The starting design was a nanobody (VHH) modelled against a Holliday junction resolvase from Nitrososphaerota. Nothing here was measured: the structures and the effects on binding are all computational predictions. Numbering is sequential along each chain, not an antibody scheme.

Target: MSYKRGRRLEYEVRDLFASRGWLVVRAAGSKPVDLVCIKGGQAVLVECKYNDRPSHEELEKLSEVSRVSGAKVLLAVRPKYGRLRILDPWTREEYALL

Starting design: QVQLQESGGGLVQAGGSLRLSCAASGTISSVIQMGWYRQAPGKEREFVATILSEDFTKYADSVKGRFTISRDNAKNTVYLQMNSLKPEDTAVYYCAVDAEDEDDDLYWGQGTQVTVSS

The binder's CDR2 lay along a target helix, with Leu52 against the target's His56, Leu59 and Glu60, and Ser53 hydrogen-bonded to Glu60. Ile32 in CDR1 also touched His56. The binder's Gln33, Thr50, Phe56 and Lys58 gathered around Trp90 in a target loop, which framework residues Tyr37 and Phe47 also met. An acidic CDR3 faced the target's Arg53 and Arg92.

## Candidate 1: S30R and E54S

For binding to the target, S30R with E54S was predicted to be detrimental. Neither Ser30 in CDR1 nor Glu54 in CDR2 had steady contact with the target, and the variant could not be placed reliably. The pair made the binder more positive, but the contacts don't explain the result.

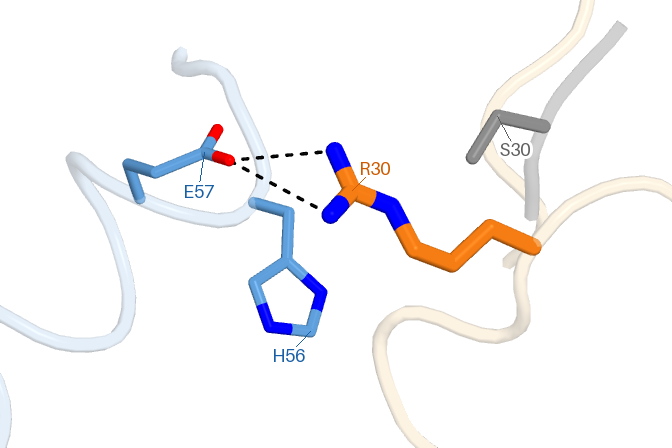
S30R near the target's His56 and Glu57, with the old side chain gray, the new one orange and target residues blue. Only one of the repeated predictions is pictured each time, with dashes for its possible hydrogen bonds; the description keeps to bonds found in a majority of the models.

## Candidate 2: L52Y and D103Y

Introduced into this binder, L52Y and D103Y were a major setback for predicted binding. Leu52 had nestled against the target helix and made a backbone hydrogen bond to its His56, while Asp103 in CDR3 had a backbone hydrogen bond with the target's Arg53. No dependable binding mode emerged. Tyrosine may be too bulky for the leucine's spot, though either mutation could have been responsible.

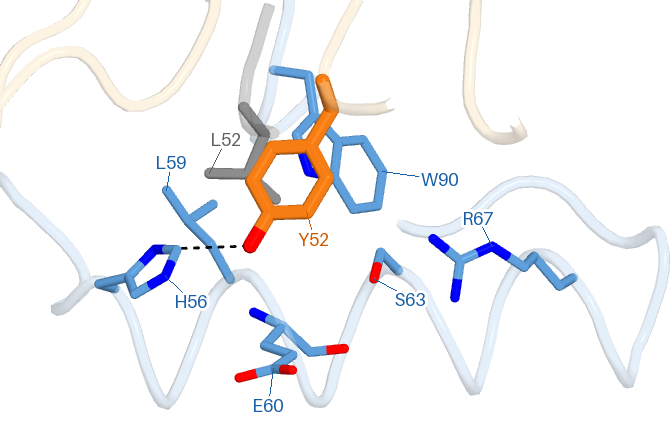
L52Y among the target's His56, Leu59, Glu60, Ser63, Arg67 and Trp90.

## Candidate 3: V31S and L52E

In the V31S/L52E variant, the binder's predicted hold on the target was much weaker, and its placement was uncertain. Val31 in CDR1 had only grazed the target's His56. L52E seems the likelier cause, since it would put a carboxylate beside the target's hydrophobic Leu59 and acidic Glu60.

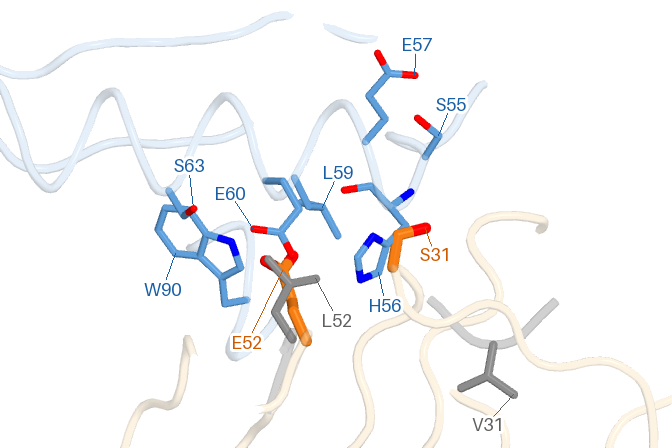
L52E and V31S, laid onto the earlier pose, with the target's His56, Leu59 and Glu60.

## Candidate 4: I32V

I32V alone was computed to be detrimental to binding. Ile32 had rested against the target's His56. Valine, one carbon smaller, kept that contact, touched the target's Leu59 and added a backbone hydrogen bond to His56. These contacts don't account for the decline, so the starting design remained the best design so far.

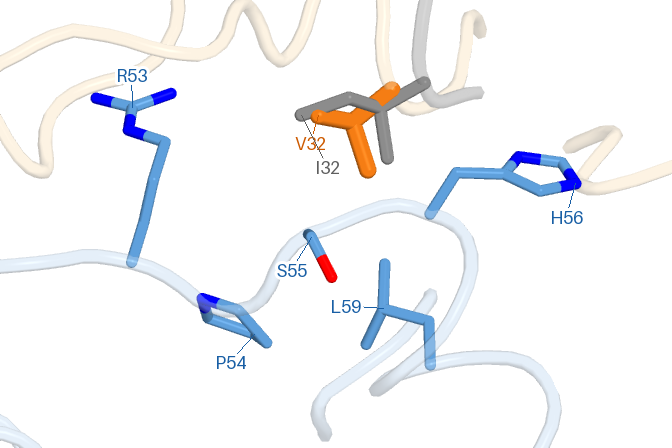
I32V beside the target's Arg53, His56 and Leu59.

## Candidate 5: L52G and F56N

Together, L52G and F56N were a severe setback for modelled binding, leaving no trustworthy pose. Glycine removed the side chain that had covered the target's Leu59. Asparagine replaced the CDR2 ring that had lain against the target's Ser63 and Trp90. Losing so much nonpolar surface plausibly undermined this side of the interface.

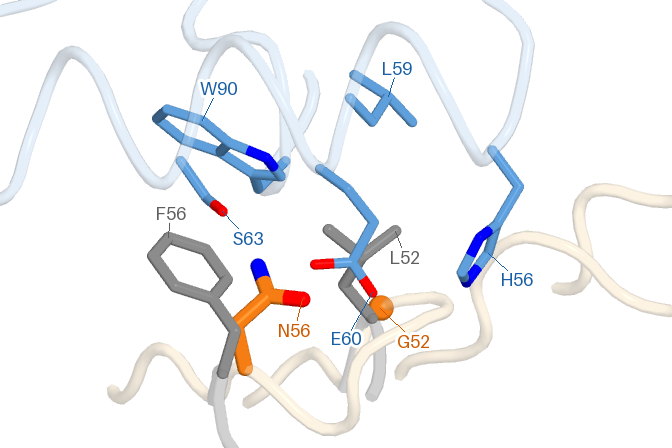
L52G and F56N, laid onto the earlier pose, with the target's Leu59, Glu60, Ser63 and Trp90.

## Candidate 6: L52K

With L52K, the binder's hold was predicted to be far weaker. Leucine's contacts with the target helix gave way to an unreliable pose, and this time the mutation stood alone. Lysine might seem a natural partner for the target's Glu60, but the result suggests that a snug hydrophobic fit mattered more than a possible salt bridge.

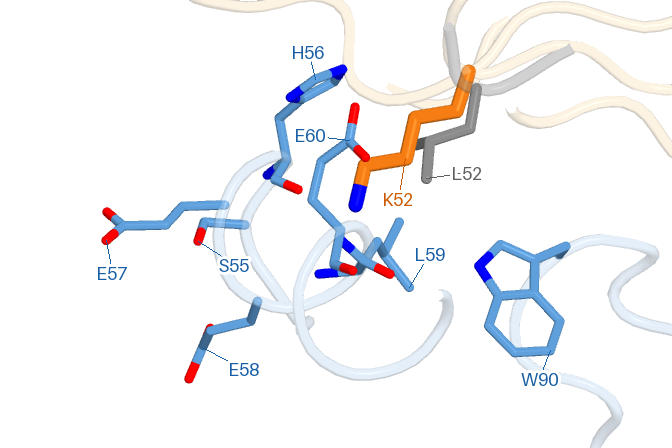
L52K, laid onto the earlier pose, near the target's His56, Leu59 and Glu60.

## Candidate 7: S53H and F56A

For binding, S53H with F56A was predicted to be highly detrimental. Histidine replaced the small hydroxyl side chain that had bonded to the target's Glu60, and alanine removed the ring next to the target's Trp90. The complex could not be modelled with confidence. Crowding at the first site or a gap at the second could each explain that.

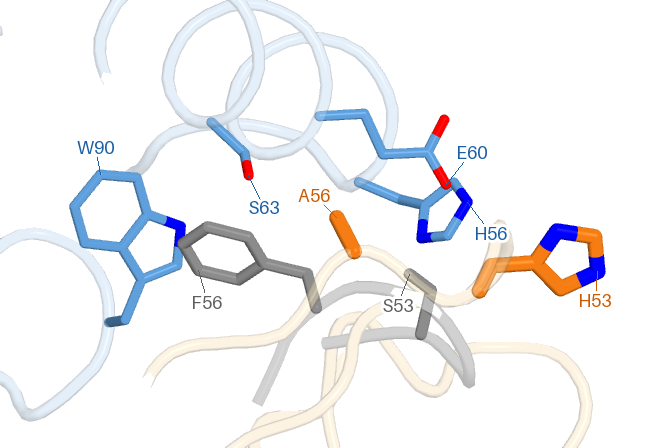
S53H and F56A with the target's His56, Glu60, Ser63 and Trp90.

## Candidate 8: L52M and K58F

Introduced together, L52M and K58F were a large setback for predicted binding, with no convincing pose. Methionine kept position 52 hydrophobic. Lys58 in CDR2, however, had done two jobs, forming a salt bridge with the target's Asp88 and lying along its Trp90 and Thr91. Phenylalanine could offer nonpolar surface but no charge to match Asp88.

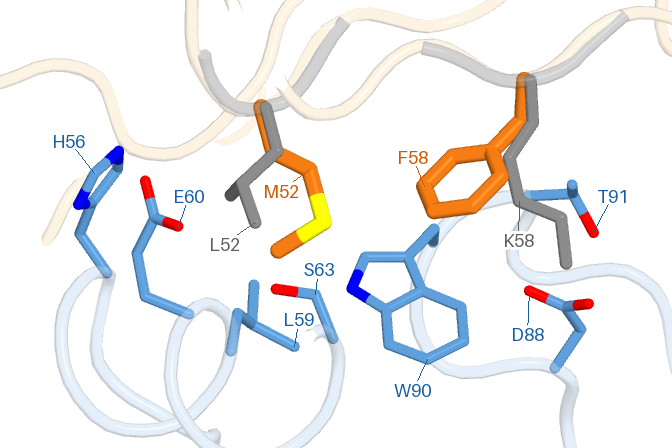
L52M and K58F, laid onto the earlier pose, with the target's Leu59, Asp88, Trp90 and Thr91.

## Candidate 9: L52M and S53K

In the L52M/S53K variant, the computed hold was weaker. Met52 touched the target's Leu59, Glu60 and Trp90 but lacked the backbone hydrogen bond to His56. Lys53 only brushed His56 and did not replace serine's bond to Glu60. The binder's Gln33 also lost its hydrogen bond to the backbone of the target's Pro89.

Since methionine allowed a defined pose here, K58F probably contributed to candidate 8's larger drop.

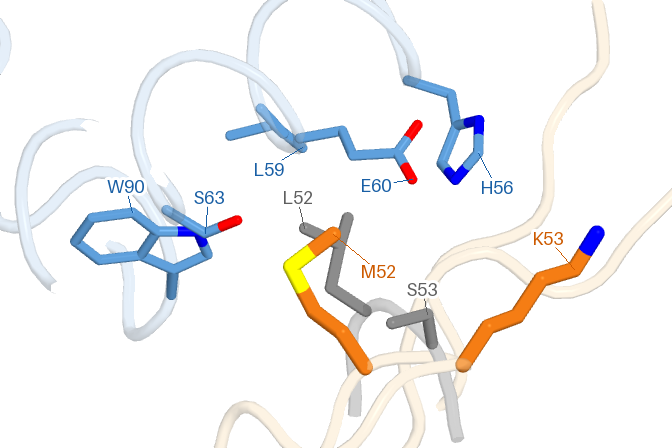
L52M and S53K with the target's His56, Leu59, Glu60 and Trp90.

## Candidate 10: I32L and F56Y

I32L with F56Y was predicted to be very detrimental to binding. Both look conservative, yet the pose became uncertain. Leucine moved a branch point beside the target's His56, and tyrosine added a hydroxyl to the ring by the target's Ser63 and Trp90. One or both sites may be sensitive to exact shape.

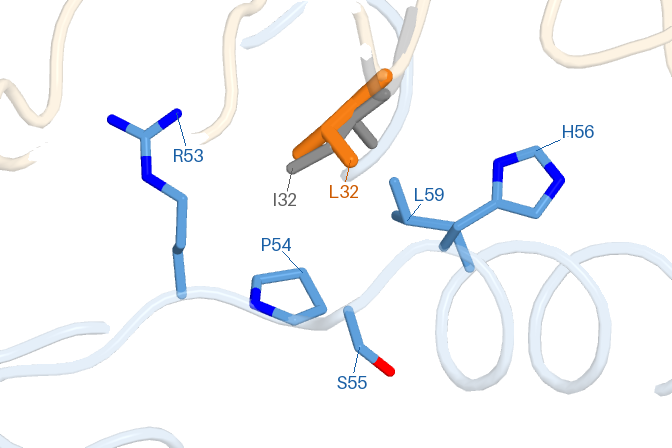
I32L beside the target's Arg53, His56 and Leu59.

## Candidate 11: I32T and S53Y

In this binder, I32T and S53Y were a heavy setback for modelled binding, and no reliable placement was found. Threonine made the contact with the target's His56 more polar, while tyrosine put a large ring where serine had met the target's Glu60. Every larger residue tried at 53 had accompanied a decline, though never as a lone mutation.

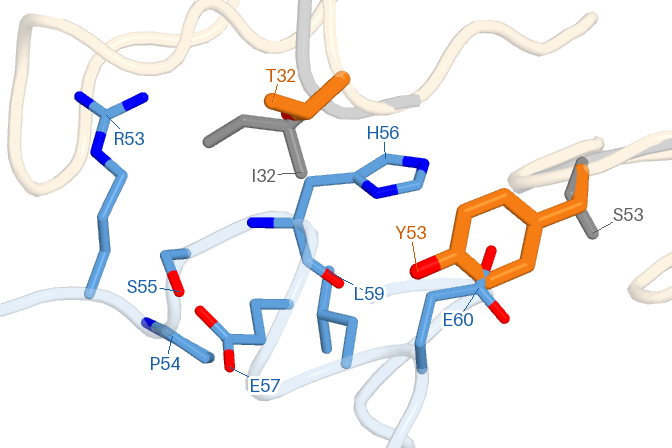
I32T and S53Y, laid onto the earlier pose, with the target's His56, Leu59 and Glu60.

## Candidate 12: D101T

In the D101T variant, the binder's predicted hold was stronger. Asp101 in CDR3 had formed a salt bridge with the target's Arg53, whereas threonine made no lasting contact. The binder's Asp98 also lost its salt bridge to the target's Arg92.

The lost contacts don't explain a gain. Perhaps removing a charge from such an acidic loop eased repulsion within it. D101T was carried forward in the new best design so far.

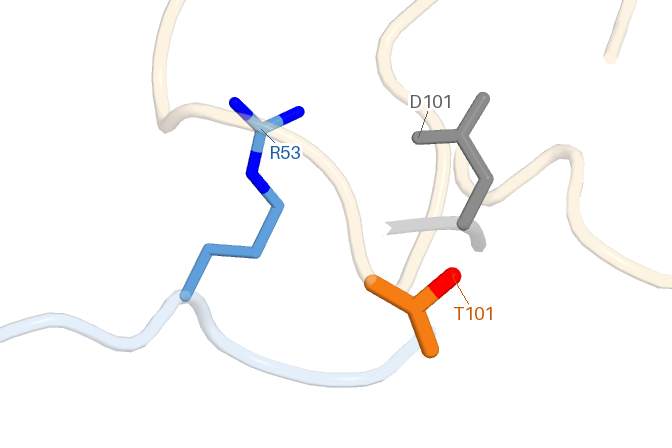
D101T near the target's Arg53.

## Candidate 13: I32V and D103W

Added to the D101T design, I32V with D103W was predicted to be detrimental. Ile32 had by now been reaching the target's Arg53, His56 and Leu59, and valine retained only His56. Trp103 kept the backbone hydrogen bond to Arg53, but its ring gained no packing.

The binder's Asp98 regained its bridge to the target's Arg92, while Gln33 and Asp104 lost hydrogen bonds to the target's Pro89 and Arg92, respectively. Neither mutation was kept.

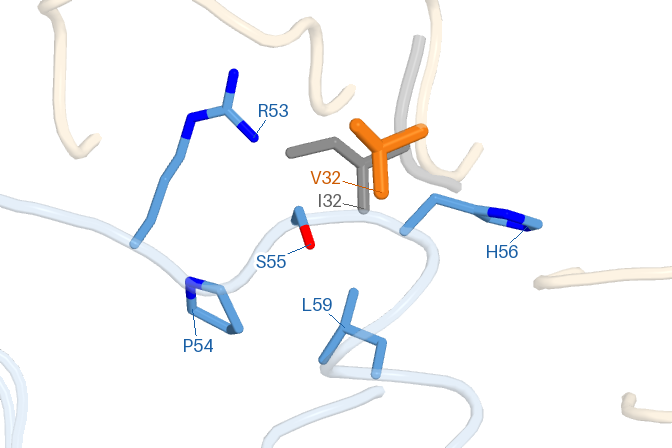
I32V with the target's Arg53, Pro54, His56 and Leu59.

## Candidate 14: D98E and D104W

Introduced into the D101T design, D98E and D104W were an improvement for predicted binding. Glu98 bridged both Arg53 and Arg92 of the target, where aspartate had reached only Arg53. Trp104 gave up aspartate's salt bridge to the target's Arg85 but kept the backbone hydrogen bond to Arg92. Its ring settled against the target's Arg53, Pro54, Leu75, Leu87 and Arg92. Leucines and proline flanked by arginines suit tryptophan, which can bury nonpolar surface and lie against positive charges.

Elsewhere, the binder's Phe56 reached the target's Ser66, and Thr101 gained a backbone hydrogen bond to Arg53. Ile32 lost touch with Arg53, and the hydrogen bonds from Gln33 to Pro89 and Leu52 to His56 disappeared. Both mutations were carried forward.

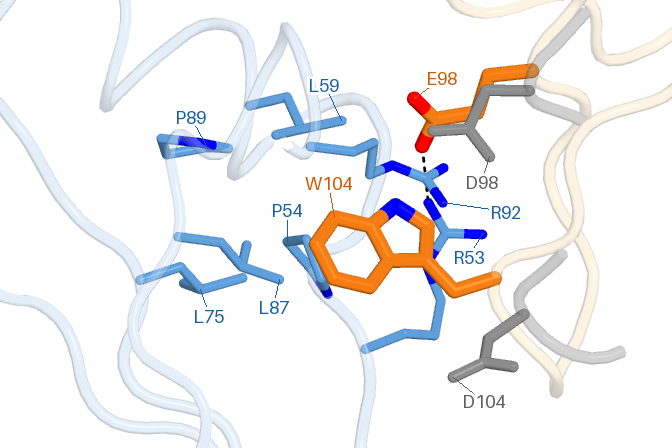
D104W and D98E, with the old binder laid onto the new pose, among the target's Arg53, Pro54, Leu75, Leu87 and Arg92.

## Candidate 15: I32V and E98D

In the I32V/E98D variant, the modelled hold was stronger, making it the best design so far. Val32 touched the target's His56 as isoleucine had, and Asp98 bridged the same arginines as glutamate, so the contacts don't explain the gain.

Glutamate was evidently dispensable, which points to Trp104 as the likely source of candidate 14's improvement. I32V had fared worse in candidates 4 and 13, so its effect may depend on context, or E98D may have supplied the benefit.

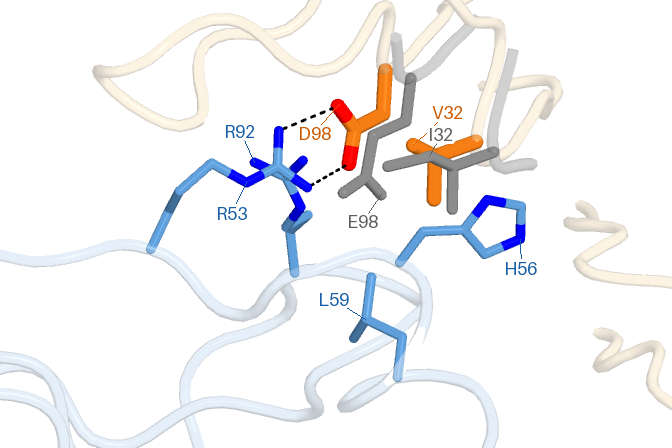
E98D and I32V with the target's Arg53, His56, Leu59 and Arg92.

## Candidate 16: L52N

For binding to the target, L52N was predicted to be strongly detrimental. Leu52 had still been lying against the target's Leu59 and Glu60, and with asparagine the pose became unreliable. The two side chains are similar in size and branching, which suggests that this spot needed hydrophobicity as well as shape.

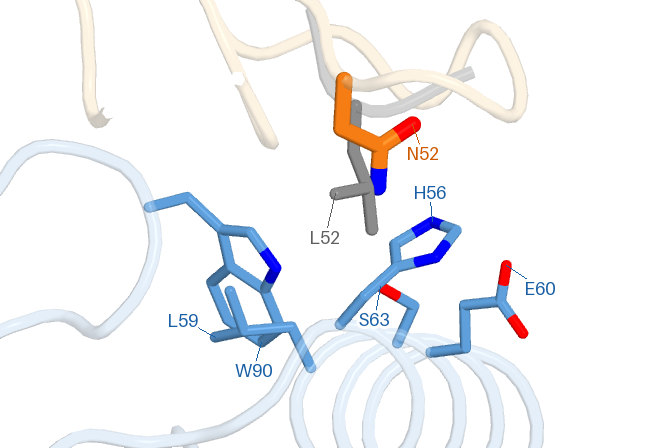
L52N among the target's His56, Leu59, Glu60, Ser63 and Trp90.

## The final design and what the target wants

The best design overall was candidate 15, differing from the start by I32V, D101T and D104W. Its predicted binding was far better, and its interface was modelled with confidence.

Final design: QVQLQESGGGLVQAGGSLRLSCAASGTISSVVQMGWYRQAPGKEREFVATILSEDFTKYADSVKGRFTISRDNAKNTVYLQMNSLKPEDTAVYYCAVDAETEDWDLYWGQGTQVTVSS

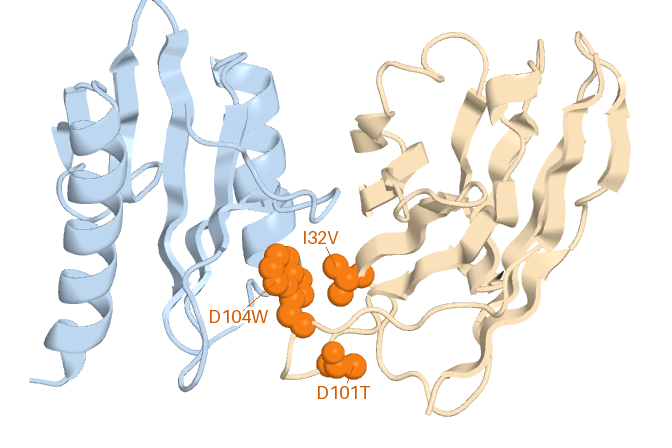
The final complex, with the target pale blue, the binder pale orange and side chains that differ from the start as orange spheres.

Against the target helix, the predictions favored leucine at binder position 52, covering Leu59 and Glu60. Lysine and asparagine each did badly there alone, and no pair involving another replacement helped. They also favored a branched hydrophobic residue at 32, valine or isoleucine depending on context, and tentatively a small serine at 53.

Around the target's Trp90, the favored arrangement kept the binder's Phe56 for aromatic packing and Lys58 for pairing with the target's Asp88, although both were changed only in pairs. The binder's Gln33, Tyr37, Phe47, Thr50 and Leu106 also met this loop but were never varied.

In CDR3, the predictions favored an acid at 98 between the target's Arg53 and Arg92, neutral threonine over aspartate at 101, and tryptophan at 104 against the target's Pro54, Leu75 and Leu87. They argued against putting polar or charged residues at 52, adding aromatic bulk at 103 where it found nothing to cover, or assuming that every salt bridge is worth keeping.